# Designing a minibinder for a leucine-responsive regulator

A surface that mixes aromatic rings, charged side chains and exposed backbone poses a chemical problem: a binder must cover the nonpolar patches while supplying partners for the polar groups it buries. The target here, an Lrp/AsnC family leucine-responsive transcriptional regulator from Eubacteriales, presents such a surface.

Target sequence: MDSIDYNILKLLKNDGRISHEKIAQVVKLSRPAVRSRIVAMEQAGIIEGYSTLVNYDAFGFNIRVFVYVKVMNMSYKNVIRAIYDAVPNQLMIEEYFRISGEWCILLHVMCHSQENITTFVDEILRIESVVATNTVFIFKS

Starting 70-residue minibinder: QKYTEEEQEELDALIKEYNELHLEYRLQGHPGFRFSYGDDDDDDDDELARKLRKVLRKMMKIHKKALARQ

All structures and effects come from comparing computed models, and none is measured.

At the start, the binder's first helix lies against a target helix bearing R81 and Y84 and a target strand running from L91 to Y96. The binder's connecting loop and second helix reach target F59. Below, residues belong to the binder unless marked as the target's. Each trial modifies the template, meaning the best design so far.

## Trial 1: Q8->N + L23->A + R26->L

With Q8->N + L23->A + R26->L, the binder is predicted to bind far less readily. In the template's first helix, Q8 only grazes target Q90, L23 rests on target R81 and Y84, and R26 forms a salt bridge with target E95 and a hydrogen bond to the backbone of target Y96. Alanine offers less packing surface, and leucine can make neither polar bond. These are plausible costs, but the variant cannot be placed reliably. The template stays.

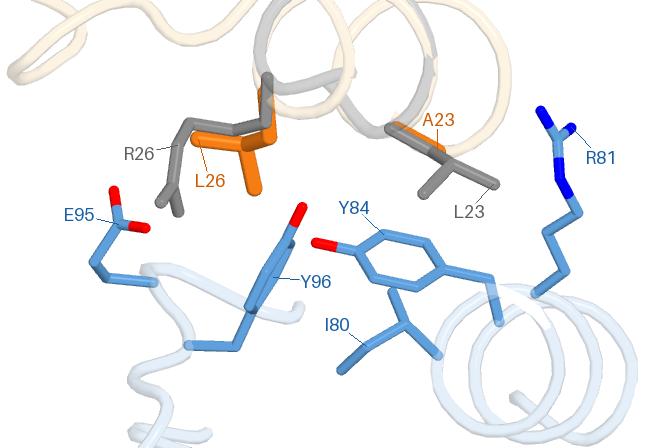
R26->L and L23->A laid onto the template's pose near target R81, Y84, E95 and Y96, with old side chains gray, new ones orange and target residues blue. Dashes in these pictures mark polar contacts in a single prediction; the text goes by what most predictions agree on, which may be fewer bonds.

## Trial 2: G32->S + G38->D

The variant G32->S + G38->D gives a gain in predicted affinity. Neither loop glycine has a steady partner, whereas S32 hydrogen-bonds to target E95 and D38 brushes target R17 and S19. Y37 also settles against target R17, and M59 against target F59. The new hydrogen bond or a less flexible loop may be responsible. Both substitutions enter the template.

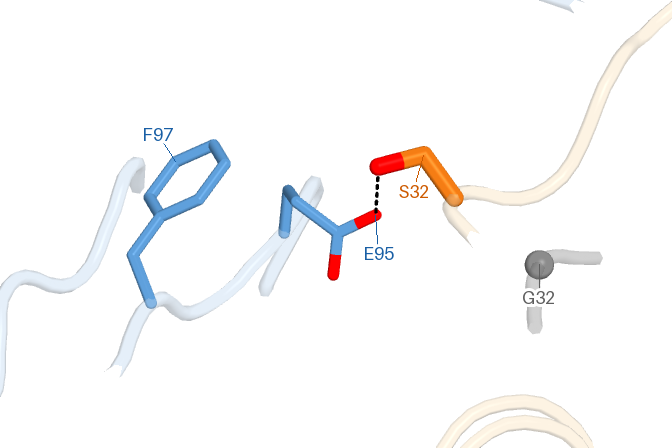
G32->S beside target E95 and F97.

## Trial 3: S36->N + L56->M

In short, S36->N + L56->M means better expected binding. Loop residue 36 trades a glancing contact with target R17 for packing against target Y50, while residue 56 in the second helix moves from target F59 to target Y56. The binder shifts, so that F35 pairs backbone to backbone with target T52 and Y3 bonds to the backbone of target A58. These bonds may outweigh the packing lost at R34, Y37 and M59. Both substitutions are kept.

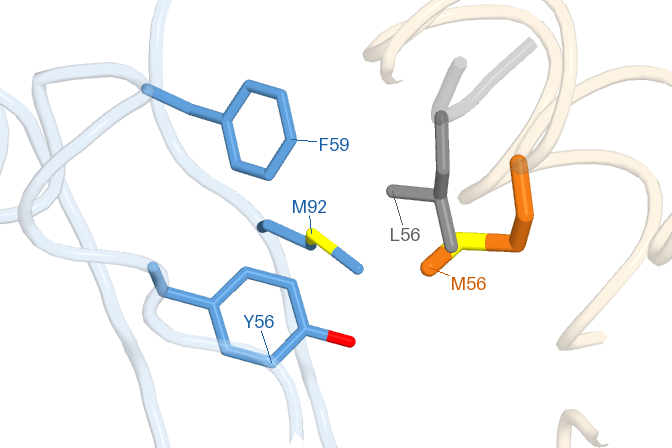
L56->M among target Y56, F59 and M92.

## Trial 4: R26->L + M60->Q

The set R26->L + M60->Q is predicted to underperform the template by a wide margin. Leucine cannot reproduce arginine's bonds to target E95 and Y96, and glutamine puts a polar amide where the second helix meets target V54. Either could matter, although no dependable pose emerges to show how. The template stands.

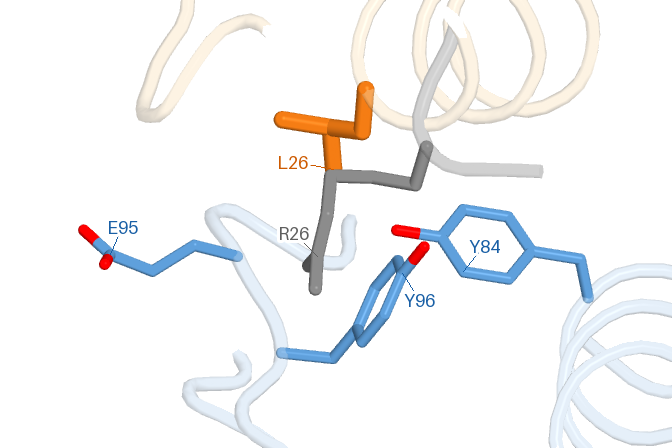
R26->L near target Y84, E95 and Y96.

## Trial 5: Y3->S + L23->Y

Against the template, the Y3->S + L23->Y variant is modelled to bind more weakly. Near the binder's amino terminus, serine gives up tyrosine's contacts with target A58 and F59. Y23 keeps target R81 and Y84 and adds target I80, but neighbouring N19 and L27 each lose some packing. The lost terminal contacts or crowding by the new ring could explain the result. Neither substitution is kept.

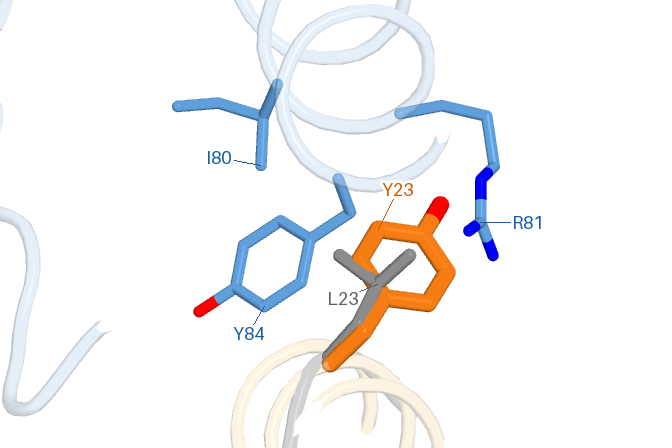
L23->Y against target I80, R81 and Y84.

## Trial 6: N19->Q + L23->R

N19->Q + L23->R leaves the design a much weaker predicted binder. N19, in the first helix, hydrogen-bonds to the backbone of both target L91 and I93, and the longer glutamine retains only the latter bond. R23 gains a salt bridge with target D85, yet this does not rescue the pair. The target strand may require an amide at just the right distance. The template is retained.

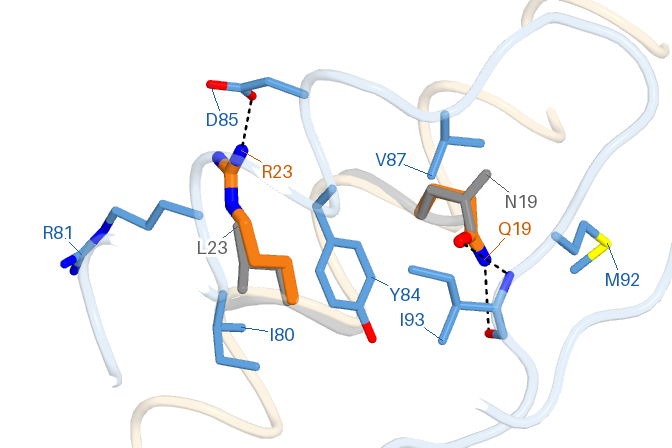
N19->Q and L23->R with target R81, Y84, D85, M92 and I93.

## Trial 7: E24->S + R34->Y

Carrying E24->S + R34->Y, the binder is expected to engage the target much less readily. Two salt bridges disappear, from E24 in the first helix to target R81 and from R34 in the loop to target E48. Y34 lies against target Y50 and S51 instead, while F35 and Y37 lose their hydrogen bonds to target T52. The new packing may come at the expense of the loop's alignment. Both substitutions are dropped.

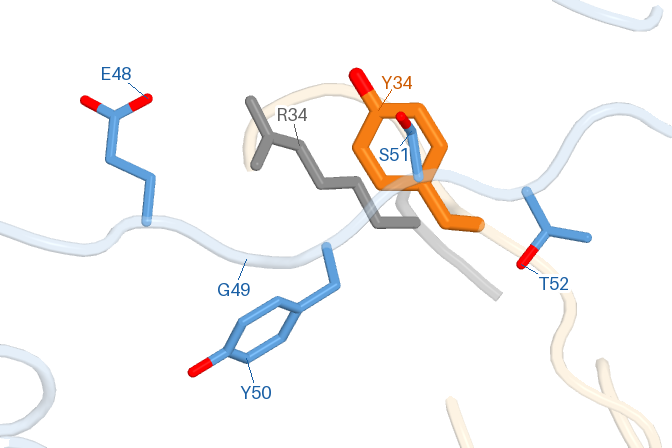
R34->Y near target E48, Y50, S51 and T52.

## Trial 8: Y18->W + R26->N + F35->Y

The variant Y18->W + R26->N + F35->Y shows a large loss of predicted affinity. In the first helix, W18 covers target M92 as tyrosine does, but N26 keeps only packing against target Y96, forfeiting arginine's polar bonds. Y35 preserves the backbone pairing with target T52 but no longer packs there. The shortened, uncharged residue 26 is a reasonable suspect, though it is not tested alone. The template is unchanged.

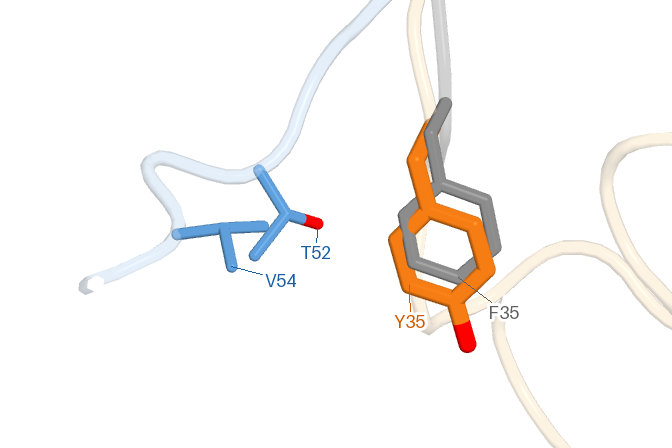
F35->Y beside target T52 and V54.

## Trial 9: L23->M + M60->I

For L23->M + M60->I, the prediction is better binding. M23 has the same partners as leucine, target R81 and Y84, while residue 60 leaves target V54 and just reaches target F59. F35 now meets target V54, L27 adds target I80, and H22 bonds to the backbone of target E94. Flexible methionine, or room freed at position 60, may let these neighbours settle. This variant becomes the template.

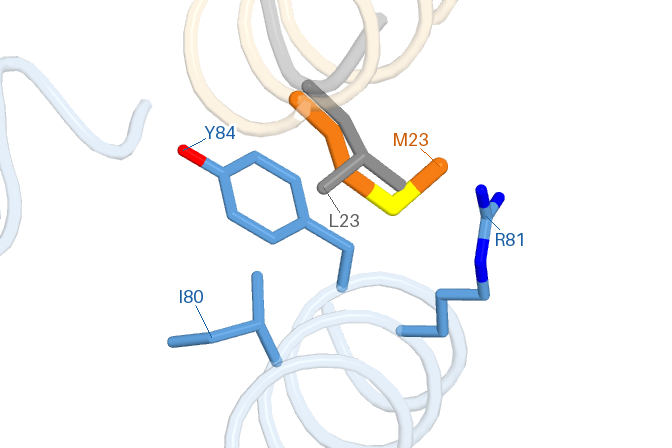
L23->M against target I80, R81 and Y84.

## Trial 10: M23->H + L27->E + F35->H

The set M23->H + L27->E + F35->H falls far below the template in computed binding. H23 keeps its packing and hydrogen-bonds to target R81. However, L27 in the first helix fits against target K77, I80 and R81, whereas E27 only skims the lysine. H35 abandons target T52 and V54 for a bond to target E94. Lysine and arginine have long hydrocarbon stems, so this positively charged patch may suit a nonpolar partner at 27 better than an acid. None of the three is kept.

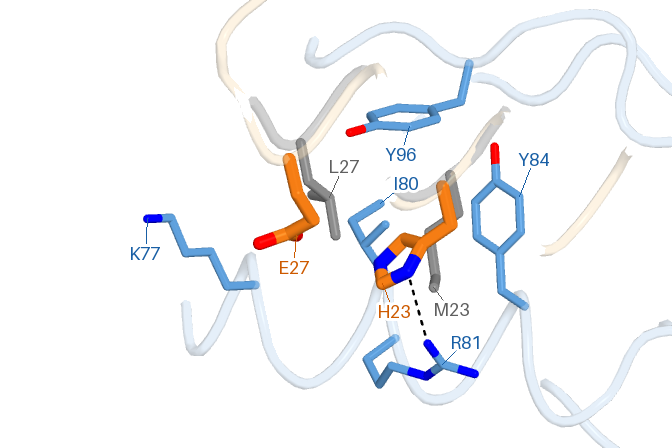
M23->H and L27->E facing target K77, I80, R81 and Y84.

## Trial 11: Y3->V + Y18->M + F33->K

Compared with the template, Y3->V + Y18->M + F33->K is predicted to bind far more weakly. Three aromatic residues go at once: Y3 bonds to target A58, Y18 covers target M92, and F33 in the loop lightly touches target E95. Without a trustworthy pose for the variant, the cause remains open. The template stays.

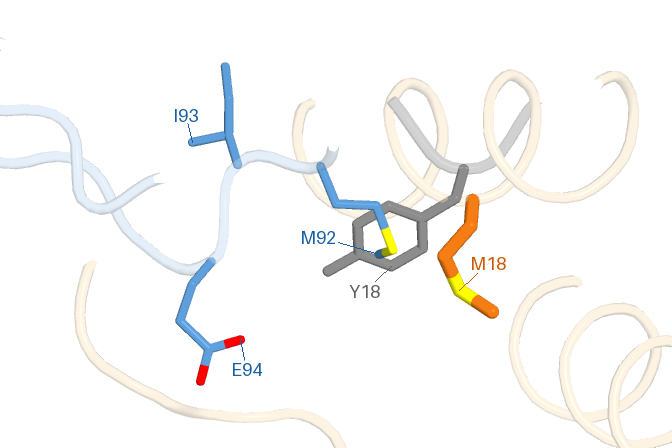
Y18->M near target M92, I93 and E94.

## Trial 12: D12->E + F33->L

D12->E + F33->L makes the design a weaker binder in the model. D12 in the first helix scarcely reaches target Q90, while the longer E12 hydrogen-bonds to it and also meets target N89. Residue 33 remains marginal, now near target Y50. The binder shifts, breaking the bonds from Y3, R34 and F35 to target A58, E48 and T52 respectively. A local gain seems to be paid for elsewhere, and the pair is discarded.

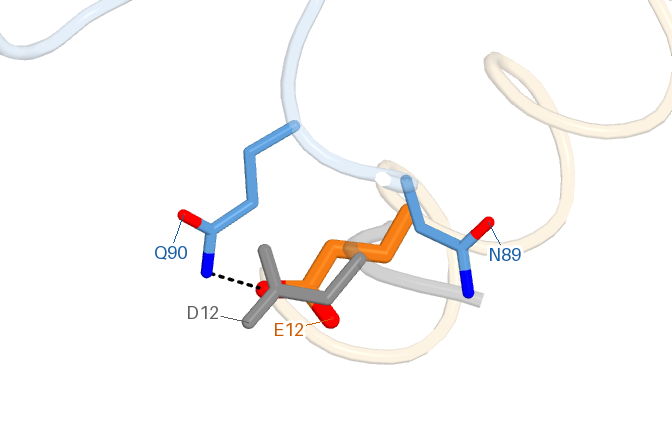
D12->E beside target N89 and Q90.

## Trial 13: L27->V + R34->K + F35->L

With L27->V + R34->K + F35->L, the binder is computed to bind far less readily. V27 reaches target K77 but no longer target I80 or R81. L35 keeps its backbone bond but loses packing with target T52 and V54, and K34 exchanges the salt bridge to target E48 for contact with target S51. The smaller side chains at 27 and 35 probably leave nonpolar surface uncovered. The template stands.

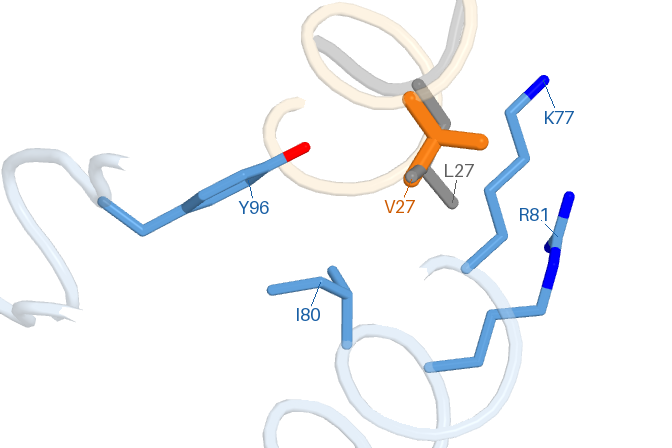
L27->V near target K77, I80 and R81.

## Trial 14: R26->I + F33->R

The variant R26->I + F33->R brings a steep loss of predicted affinity. I26 lies against target I80 and Y96 but lacks arginine's polar bonds, and S32 also loses its hydrogen bond to target E95. R33 merely grazes target E94 and E95, which suggests that an arginine here cannot stand in for one at 26. Neither substitution is adopted.

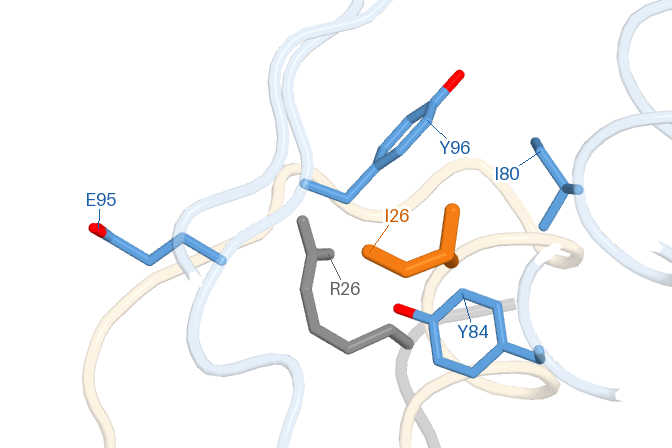
R26->I among target I80, Y84, E95 and Y96.

## Trial 15: L11->I + N19->S + R34->N

In brief, L11->I + N19->S + R34->N means much worse expected binding. S19 loses both backbone bonds to target L91 and I93, presumably because it is too short. In addition, residue 11 in the first helix loses a faint contact with target F59, and N34 meets target S51 instead of pairing with target E48. The loss at 19 is a plausible contributor. The template is retained.

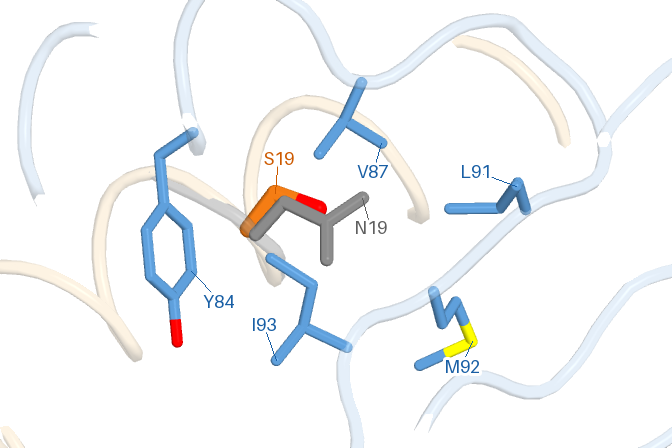
N19->S near target Y84, L91 and I93.

## Trial 16: I15->V + R34->K + D39->K

The set I15->V + R34->K + D39->K is predicted to outperform the template. In the first helix, the smaller V15 keeps isoleucine's packing against target F61 and M92, and nearby D12 gains a hydrogen bond to target Q90, perhaps through a closer fit. Loop residue 39 has no steady partner before or after. K34 gives up the salt bridge to target E48, so that bridge appears dispensable here. All three substitutions are carried forward.

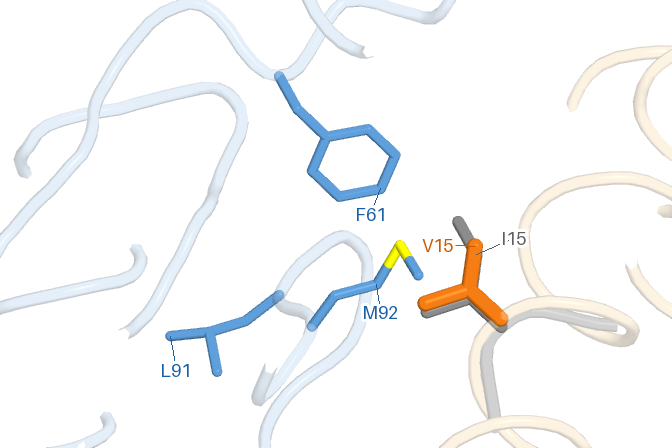
I15->V beside target F61, L91 and M92.

## Trial 17: L48->N + H63->Y + L67->K

Relative to the template, L48->N + H63->Y + L67->K is modelled to bind more tightly. All three lie in the second helix. Y63 rests on target A58 and F59 as histidine does, positions 48 and 67 remain without steady contacts, and Y18 gains a bond to the backbone of target I93. The contacts explain little, though a larger ring or a more polar outer surface could help. All three join the template.

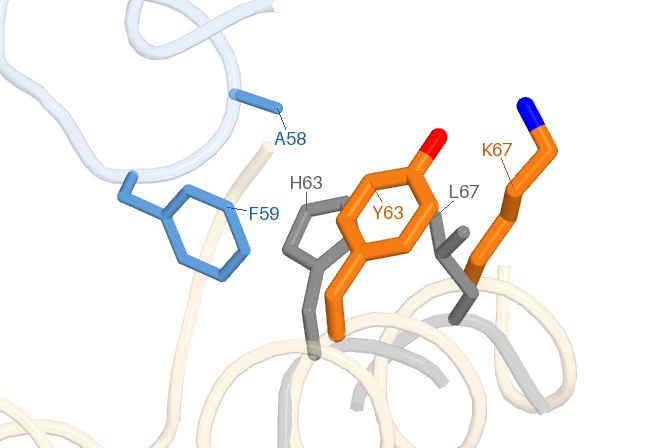
H63->Y and L67->K with target A58 and F59.

## Trial 18: Y37->Q + D38->E + I60->S

Y37->Q + D38->E + I60->S yields a far weaker predicted binder. In the template, Y37 packs and makes a backbone hydrogen bond at target T52, and D38 forms a salt bridge with target R17. Neither replacement holds a steady contact, although glutamate preserves the charge. S60 does meet target F59, so release of the loop is the likelier cause. The template is unchanged.

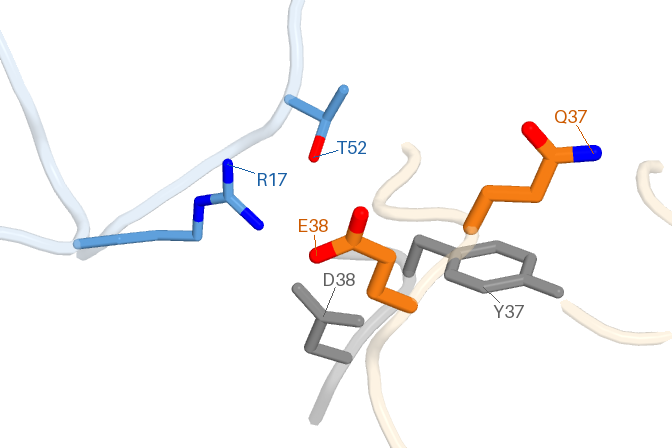
Y37->Q and D38->E near target R17 and T52.

## Trial 19: N19->D + F35->L

Bearing N19->D + F35->L, the binder is expected to bind much less readily. D19 keeps a bond to target I93 but loses the one to target L91, consistent with a carboxylate lacking the amide's hydrogen bond donor. L35 holds target T52 but no longer reaches target V54. Either loss may contribute, and neither substitution is kept.

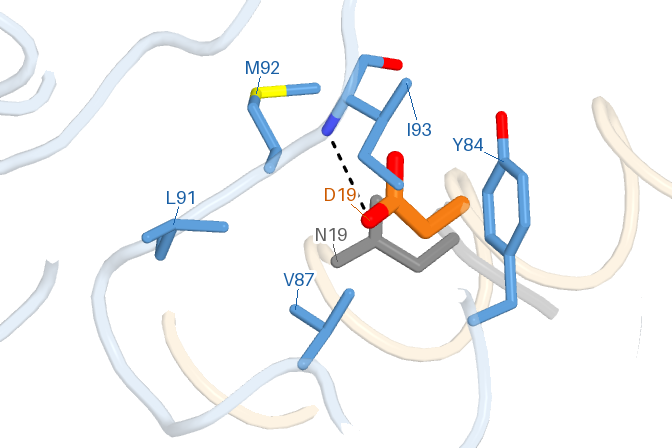
N19->D near target Y84, L91, M92 and I93.

## The resulting design

The best design is the template from trial 17, predicted to bind far better than the start, with a confidently modelled interface.

Final sequence: QKYTEEEQEELDALVKEYNELHMEYRLQGHPSFKFNYDKDDDDDDDENARKLRKVMRKMIKIYKKAKARQ

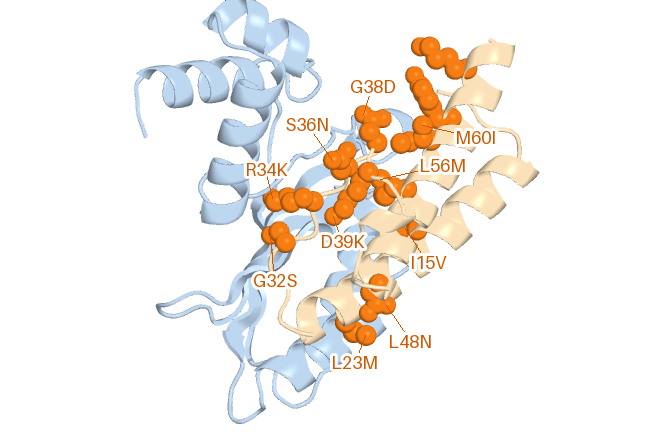
The final complex, with the target pale blue, the binder pale orange and side chains that differ from the start as orange spheres.

## What this target wants from a binder

Because substitutions always come in groups, preferences at single positions are inferences. Along the first helix, the predictions favor precisely placed polar groups: asparagine at 19 for the backbone of target L91 and I93, and arginine at 26 for target E95 and Y96. Around them they favor nonpolar packing, with V15 and Y18 over target M92, and M23 and L27 along the target helix from K77 to Y84.

In the loop, they favor aromatic F35 and Y37 at target T52, flanked by small polar residues: S32 for target E95, N36 for target Y50 and D38 for target R17. In the second helix, M56, M59 and Y63 cover the patch formed by target Y56, A58 and F59, with Y3 bonding alongside.

The predictions disfavor variants that replace N19, R26 or F35, shorten or charge L27, or pull the loop away from target T52, even when those variants gain contacts elsewhere.